The target is an AP2/ERF domain-containing protein from Enterobacteriaceae.

Target sequence: MMPWHSPETDAILESMPRKQKRQKLIYNIAENDAEFCIGCIMDGKIIRHGAYAAWINMLQRCYGESYRSARKQYLQVSLDPTWHKFSAFYAWWKPRYRTGWHLDKDLLIPGNQVYGPSTCVYIPKELNNFTVGRDCKRGDLPIGVSWDKQHGKYMSRANDSKGKYLFLGLYDDPMEAHEAWFFKKLEIALEYKGLCDSIHPDLYRGVQRKLLFIHREQLAA

Starting minibinder sequence: DDDDDEELFAIMIAGAQRYLQNGDDDRLKRVINIFFQMFPDADSIKEFGSYFDDDQIEALLER

The structures and all effects on binding described here come from a prediction model, so they are plausible estimates and not measurements.

The first variant, p.Ile11Gln, is disfavored by the calculation. In the starting design, Ile11 on the binder's first helix rests against the target's Phe182 and Phe183; with glutamine there, the model cannot place the binder reliably. A polar amide is presumably a poor substitute for a branched hydrocarbon against these aromatic rings. The starting design remains the parent, the best design so far and the one that receives the next mutations.

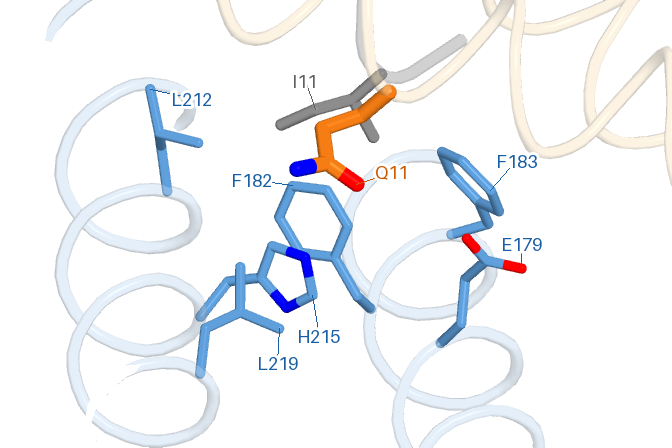
The p.Ile11Gln site near target Phe182 and Phe183, with the old side chain in gray, the new one in orange and target residues in blue. In every panel, a dashed line is a polar contact in that particular model; only those that persist from model to model count as bonds in the text.

With p.Ala10Gly/p.Leu28Met/p.Met38Leu, predicted binding is essentially unchanged. Binder positions 10 and 28 have no steady contact with the target before or after. On the second helix, Met38 lies against target Gln208, whereas leucine only grazes Gln208 and Tyr204. Binder Tyr19 also loses its hydrogen bond to target Glu179. These losses seem to cost little, and the parent stays.

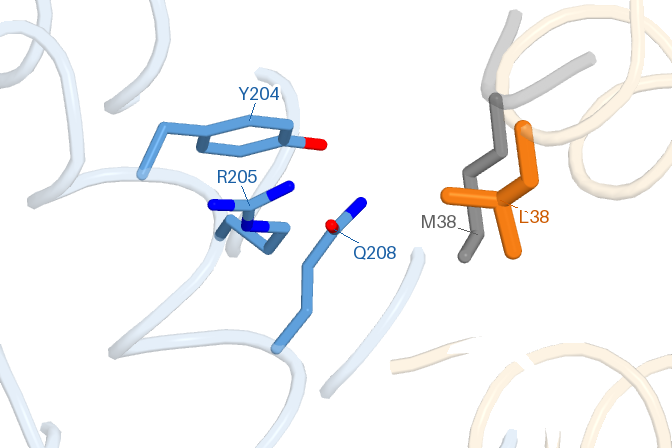
The p.Met38Leu site with target Tyr204, Arg205 and Gln208.

The model judges p.Ile34Leu more likely to bind. On the second helix, leucine touches the same target residues as isoleucine: Phe183, Leu186 and Glu187. The differences lie around it. Binder Leu8 and Met38 now reach target Leu186, and Ile11 reaches target His215, while Arg30 gives up its packing against target Glu187 and Met38 leaves target Gln208. Moving the side-chain branch one carbon outward may let both helices settle better on the hydrophobic surface. This variant becomes the parent.

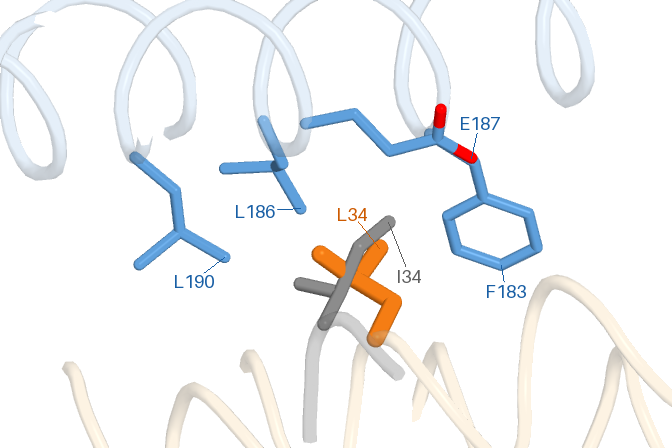
The p.Ile34Leu site with target Phe183, Leu186, Glu187 and Leu190.

The calculation favors p.Asn22Gln/p.Ile45Arg. Asn22, on the first helix, hardly reaches target Glu176, but glutamine, one methylene longer, forms a hydrogen bond with it. Position 45, on the third helix, makes no steady contact as either residue. Binder Met12 loosens from target Phe183, and Tyr19 loses its hydrogen bond to target Glu179. The new bond is the likeliest source of the gain, though the mutations are not tested separately. Both are carried forward.

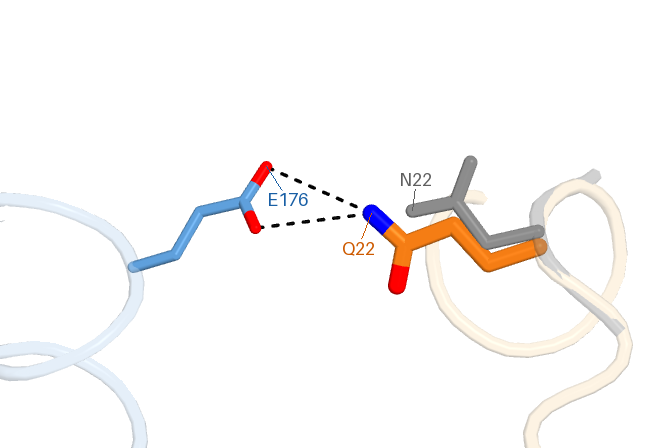
The p.Asn22Gln site with target Glu176.

For p.Met12Phe/p.Met38Ile, the verdict is a design more likely to bind, by the model. Met12, on the first helix, only brushes target Phe183, whereas phenylalanine lies against both Phe183 and Leu186. Ile38 keeps methionine's contact with target Leu186 and adds Leu190. Both changes plausibly cover more nonpolar surface with less flexible side chains, although binder Leu8 loses target Leu186 and Leu212, and Glu7 no longer lies along target Arg216. The pair joins the parent, with the credit undivided.

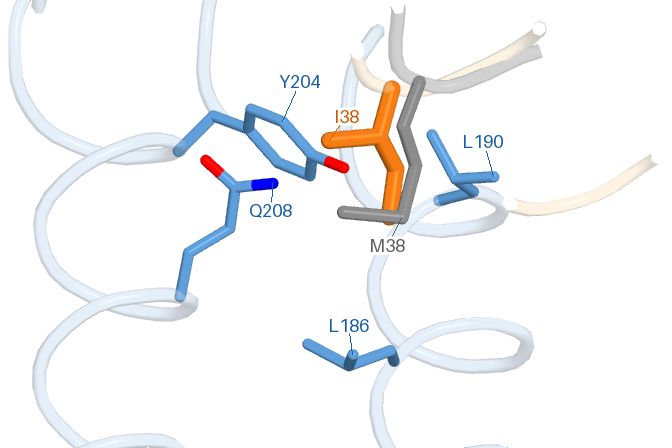
The p.Met38Ile site with target Leu186, Leu190, Tyr204 and Gln208.

Next, p.Gly15Asp/p.Leu34Met is strongly disfavored by the calculation, which finds no dependable binding arrangement. In the parent, Gly15 on the first helix just touches target Phe183, and Leu34 contacts Phe183, Leu186 and Glu187. Aspartate would put a charge, costly to bury, beside an aromatic ring, while methionine would trade leucine's branched shape for a flexible chain. I suspect the aspartate more, but either could contribute. Neither is kept.

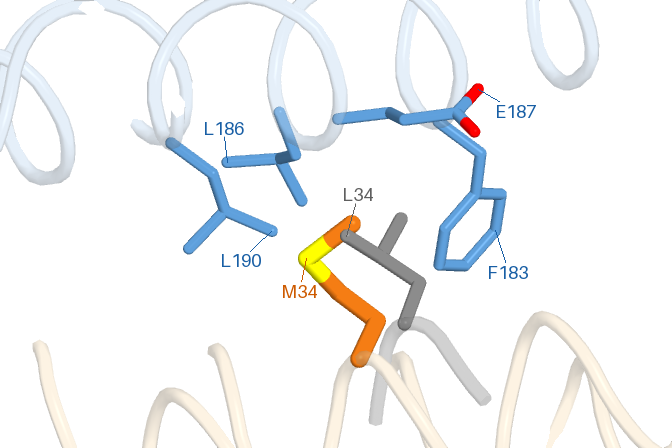
The p.Leu34Met site with target Phe183, Leu186, Glu187 and Leu190.

The triple mutation p.Gly15Ala/p.Gln37Arg/p.Ile57Ala is favored by the calculation. Alanine at 15 makes proper contact with target Phe183 and generally stabilizes a helix better than glycine, so this spot may suit a small nonpolar group. On the second helix, Arg37 retains glutamine's contact with target Leu190 and adds a salt bridge to Glu187, using both its aliphatic stem and its charged tip. Position 57, on the fourth helix, stays out of contact. Binder Leu8 regains target Leu212, while Arg27 loses a hydrogen bond to the backbone of target Leu168. All three mutations enter the parent, their separate effects unknown.

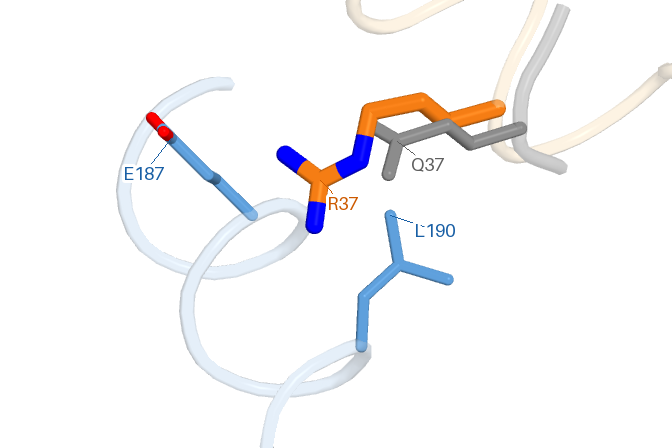
The p.Gln37Arg site with target Glu187 and Leu190.

By the model, p.Leu34Lys is less likely to bind. Lysine keeps leucine's contacts with target Phe183 and Glu187, touches Lys184, and forms a salt bridge with Glu187. Binder Arg37 also moves against Glu187, while Ile11 loses target His215. The added bridge evidently does not pay for the change, perhaps because Arg37 already pairs with that glutamate and leucine covers Phe183 better. Leu34 stays.

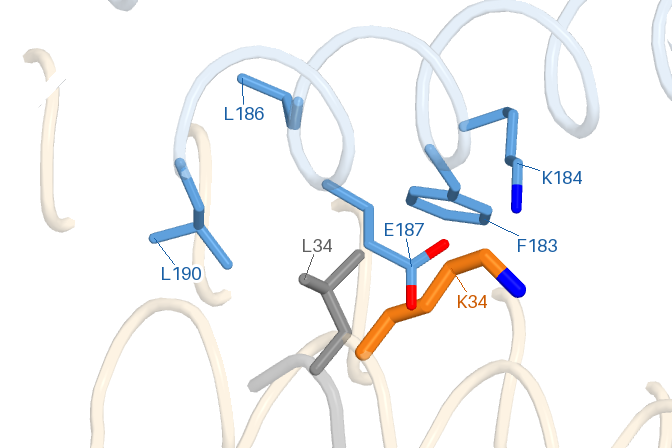
The p.Leu34Lys site with target Phe183, Lys184, Leu186 and Glu187.

The charge reversal p.Glu7Arg makes no appreciable difference to predicted binding. Glu7, on the first helix, touches target Leu212 and forms a salt bridge with Arg216. Arginine lies against both, but brings like charges together, and binder Asp4 loses its own bridge to Arg216. These bridges may be worth little because water competes for them, or the extra packing may compensate. The parent keeps Glu7.

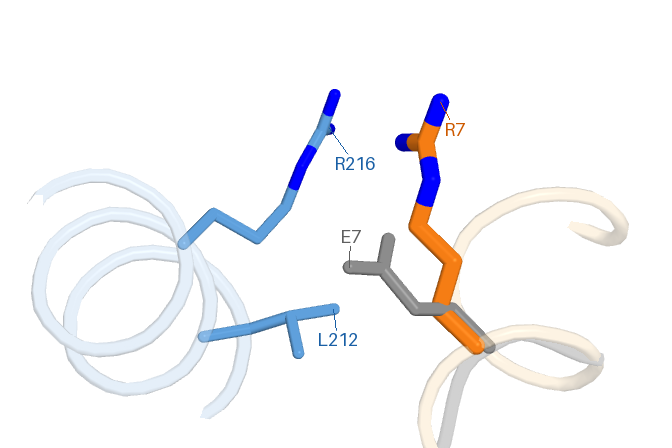
The p.Glu7Arg site with target Leu212 and Arg216.

The calculation disfavors p.Asp1Met/p.Tyr19Ala/p.Arg27Ile. At the binder's N-terminus, Asp1 has a backbone hydrogen bond with target Arg205. Tyr19, on the first helix, skims target Tyr171 and Glu179, and Arg27, on the second, lies against Tyr171 and hydrogen-bonds to it. None of the replacements holds a steady contact. Binder Leu8 also loses target Leu212, Arg18 its packing against target Glu176, and Arg37 its bridge to target Glu187. Shedding contacts at both ends of the interface probably loosens the whole fit, and the variant is dropped.

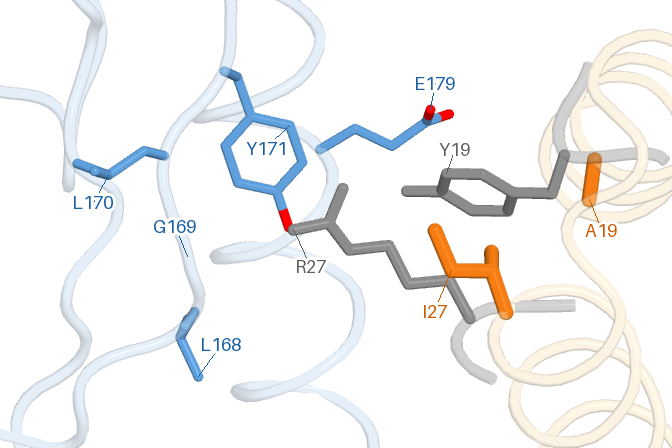
The p.Arg27Ile and p.Tyr19Ala sites with target Leu168, Leu170, Tyr171 and Glu179.

The variant p.Leu8Tyr/p.Arg18Tyr is much less likely to bind, by the model, and its position on the target is uncertain. Both sites are on the first helix. In the parent, Leu8 sits against target Phe182 and Leu212, where a larger ring with a hydroxyl may not fit. Arg18 forms salt bridges with target Glu176 and Glu179, which neutral tyrosine cannot replace. Either change could be responsible, and the parent stands.

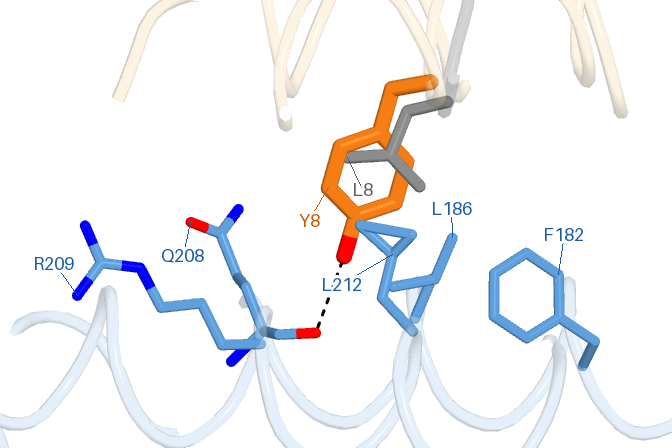
The p.Leu8Tyr site with target Phe182, Leu186 and Leu212.

With p.Leu8Tyr/p.Phe12Ile/p.Val31Tyr, the calculation is heavily against the design and again yields no trustworthy placement. The mutations replace Leu8 against target Phe182 and Leu212, Phe12 against Phe183 and Leu186, and the second helix's Val31 against Phe183. Two tyrosines could crowd this patch, while isoleucine lacks phenylalanine's reach. Tyr8 is shared with the previous variant, which makes it a suspect without isolating it. Nothing is retained.

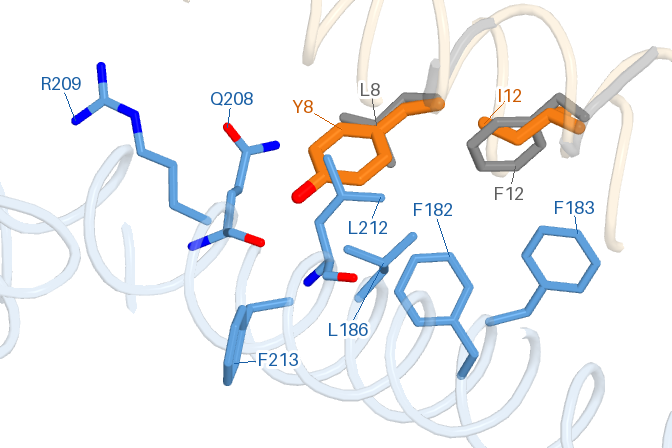
The p.Leu8Tyr and p.Phe12Ile sites, with the variant laid onto the parent's pose, near target Phe182, Phe183, Leu186 and Leu212.

The model rates p.Asp5Glu/p.Arg18Tyr far less likely to bind. Asp5, early in the first helix, forms a salt bridge with target Arg205, but the longer glutamate finds no steady partner. Tyr18 still lies against target Glu176 and hydrogen-bonds to it, yet arginine's bridges to Glu176 and Glu179 are gone. Both Tyr18 variants fare badly, consistent with this acidic pair preferring a positive charge, though the loss at position 5 may matter too. The parent is unchanged.

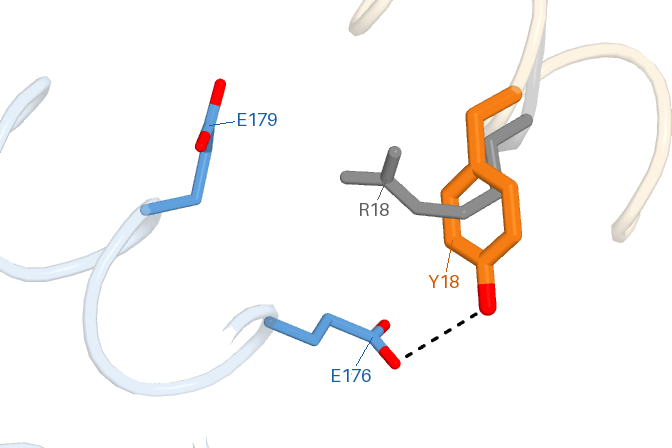
The p.Arg18Tyr site with target Glu176 and Glu179.

The pair p.Asp4Leu/p.Ala42Gly comes out favored by the calculation. Asp4, on the first helix, touches target Arg209 and Leu212 and forms salt bridges with Arg209 and Arg216. Leucine gives up the bridges but nestles among Arg205, Gln208, Arg209 and Leu212, presumably using the nonpolar stems of the polar residues as a packing surface. Position 42, on the third helix, has no steady contact either way. Binder Leu8, Ile11 and Ile38 lose target Leu212, His215 and Leu190, respectively. Leu4 is the more obvious explanation, though it is not isolated, and both mutations pass into the parent.

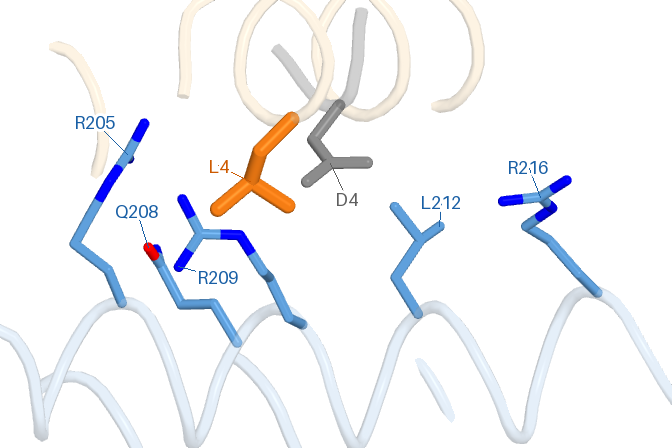
The p.Asp4Leu site with target Arg205, Gln208, Arg209, Leu212 and Arg216.

On this parent, p.Glu7Arg/p.Gln21Asn is neither favored nor disfavored by the calculation. Arg7 again exchanges the salt bridge to target Arg216 for packing beside its like charge, and keeps target Leu212. Position 21, on the first helix, has no steady contact as either amide. The variant is not adopted.

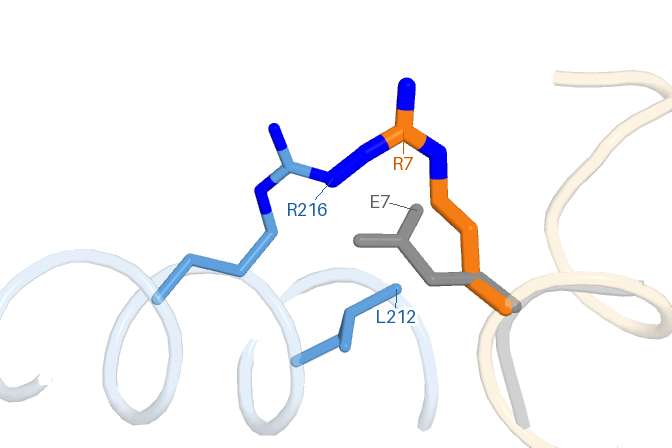
The p.Glu7Arg site of the Asn21 variant with target Leu212 and Arg216.

Alone, p.Glu7Arg is about as likely to bind as the parent, by the model. Arginine lies along target Leu212 and Arg216 as before, so the Glu7 salt bridge appears dispensable even with leucine at binder position 4. With no gain, Glu7 stays.

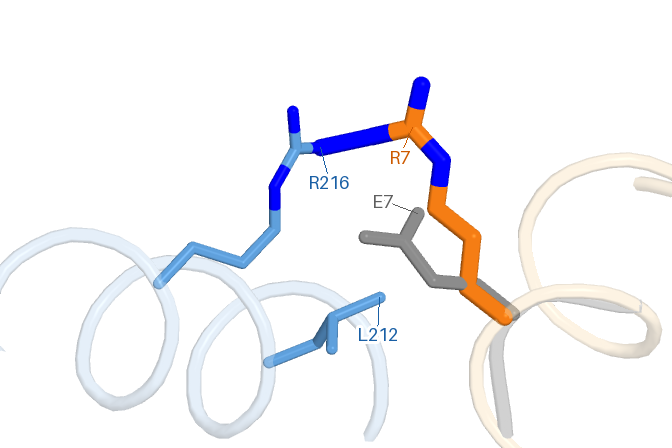
The single mutation p.Glu7Arg with target Leu212 and Arg216.

The calculation is similarly indifferent to p.Glu7Arg/p.Phe52Leu. Arg7 makes the same exchange at target Arg216, and position 52, in a binder loop, has no steady target contact as phenylalanine or leucine. The parent is retained.

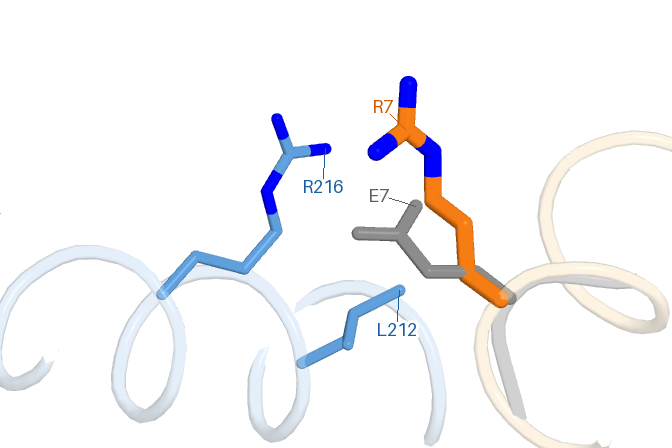
The p.Glu7Arg site of the Leu52 variant with target Leu212 and Arg216.

For p.Glu7Arg/p.Glu62Ser, predicted binding also stays about level. Arg7 again rests against target Leu212 and Arg216 without a salt bridge, while position 62, on the fourth helix, makes no steady contact before or after. Neither mutation is carried forward.

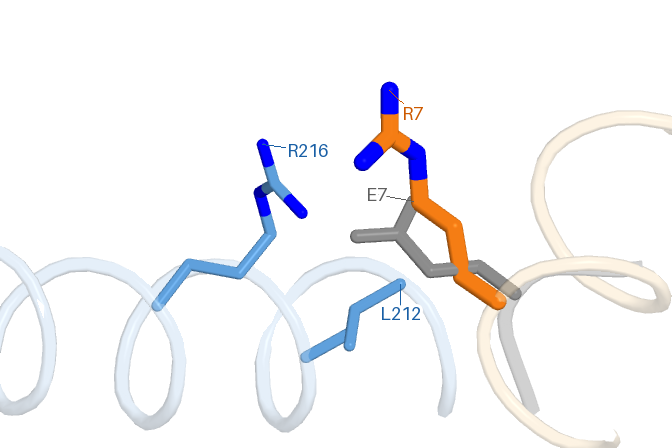
The p.Glu7Arg site of the Ser62 variant with target Leu212 and Arg216.

The best design overall is therefore the parent established by p.Asp4Leu/p.Ala42Gly. Relative to the start it carries p.Asp4Leu/p.Met12Phe/p.Gly15Ala/p.Asn22Gln/p.Ile34Leu/p.Gln37Arg/p.Met38Ile/p.Ala42Gly/p.Ile45Arg/p.Ile57Ala. The model places it confidently and considers it far more likely to bind than the starting design.

Final sequence: DDDLDEELFAIFIAAAQRYLQQGDDDRLKRVINLFFRIFPDGDSRKEFGSYFDDDQAEALLER

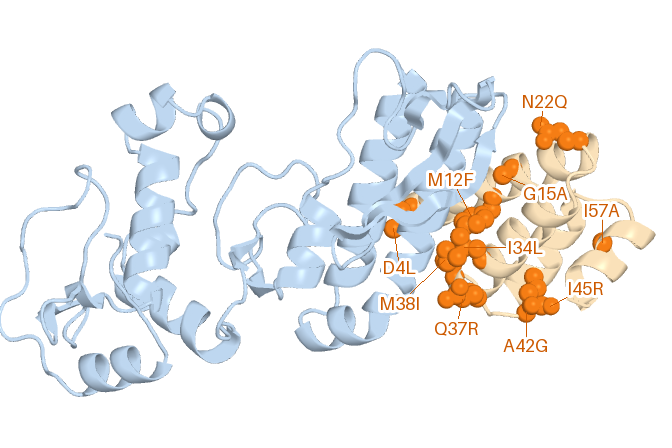
The whole final complex, with the target in pale blue, the binder in pale orange and side chains that differ from the start as orange spheres.

The predictions favor a binder whose first two helices cover the target's Phe182, Phe183 and Leu186 with well-fitted nonpolar side chains. In the binder, that means leucine at 8 and 34, isoleucine at 11 and 38, phenylalanine at 12, alanine at 15 and valine at 31. Leu4 extends this packing to target Leu212 and the neighboring arginine stems.

Around that core, the favored design has complementary polar groups. Binder Arg18 and Gln22 meet the acidic patch at target Glu176 and Glu179, Arg37 pairs with target Glu187, Asp5 pairs with target Arg205, and Arg27 reaches target Tyr171 and the backbone of Leu170. Binder position 7 accepts either glutamate or arginine, so not every salt bridge appears to matter.

The clearest things to avoid, by the model, are glutamine at 11 and lysine at 34, each a polar replacement in the core tested alone. Aspartate at 15, tyrosine at 8 or 31, and the loss of arginine at 18 or 27 are also suspect, although they are seen only alongside other mutations.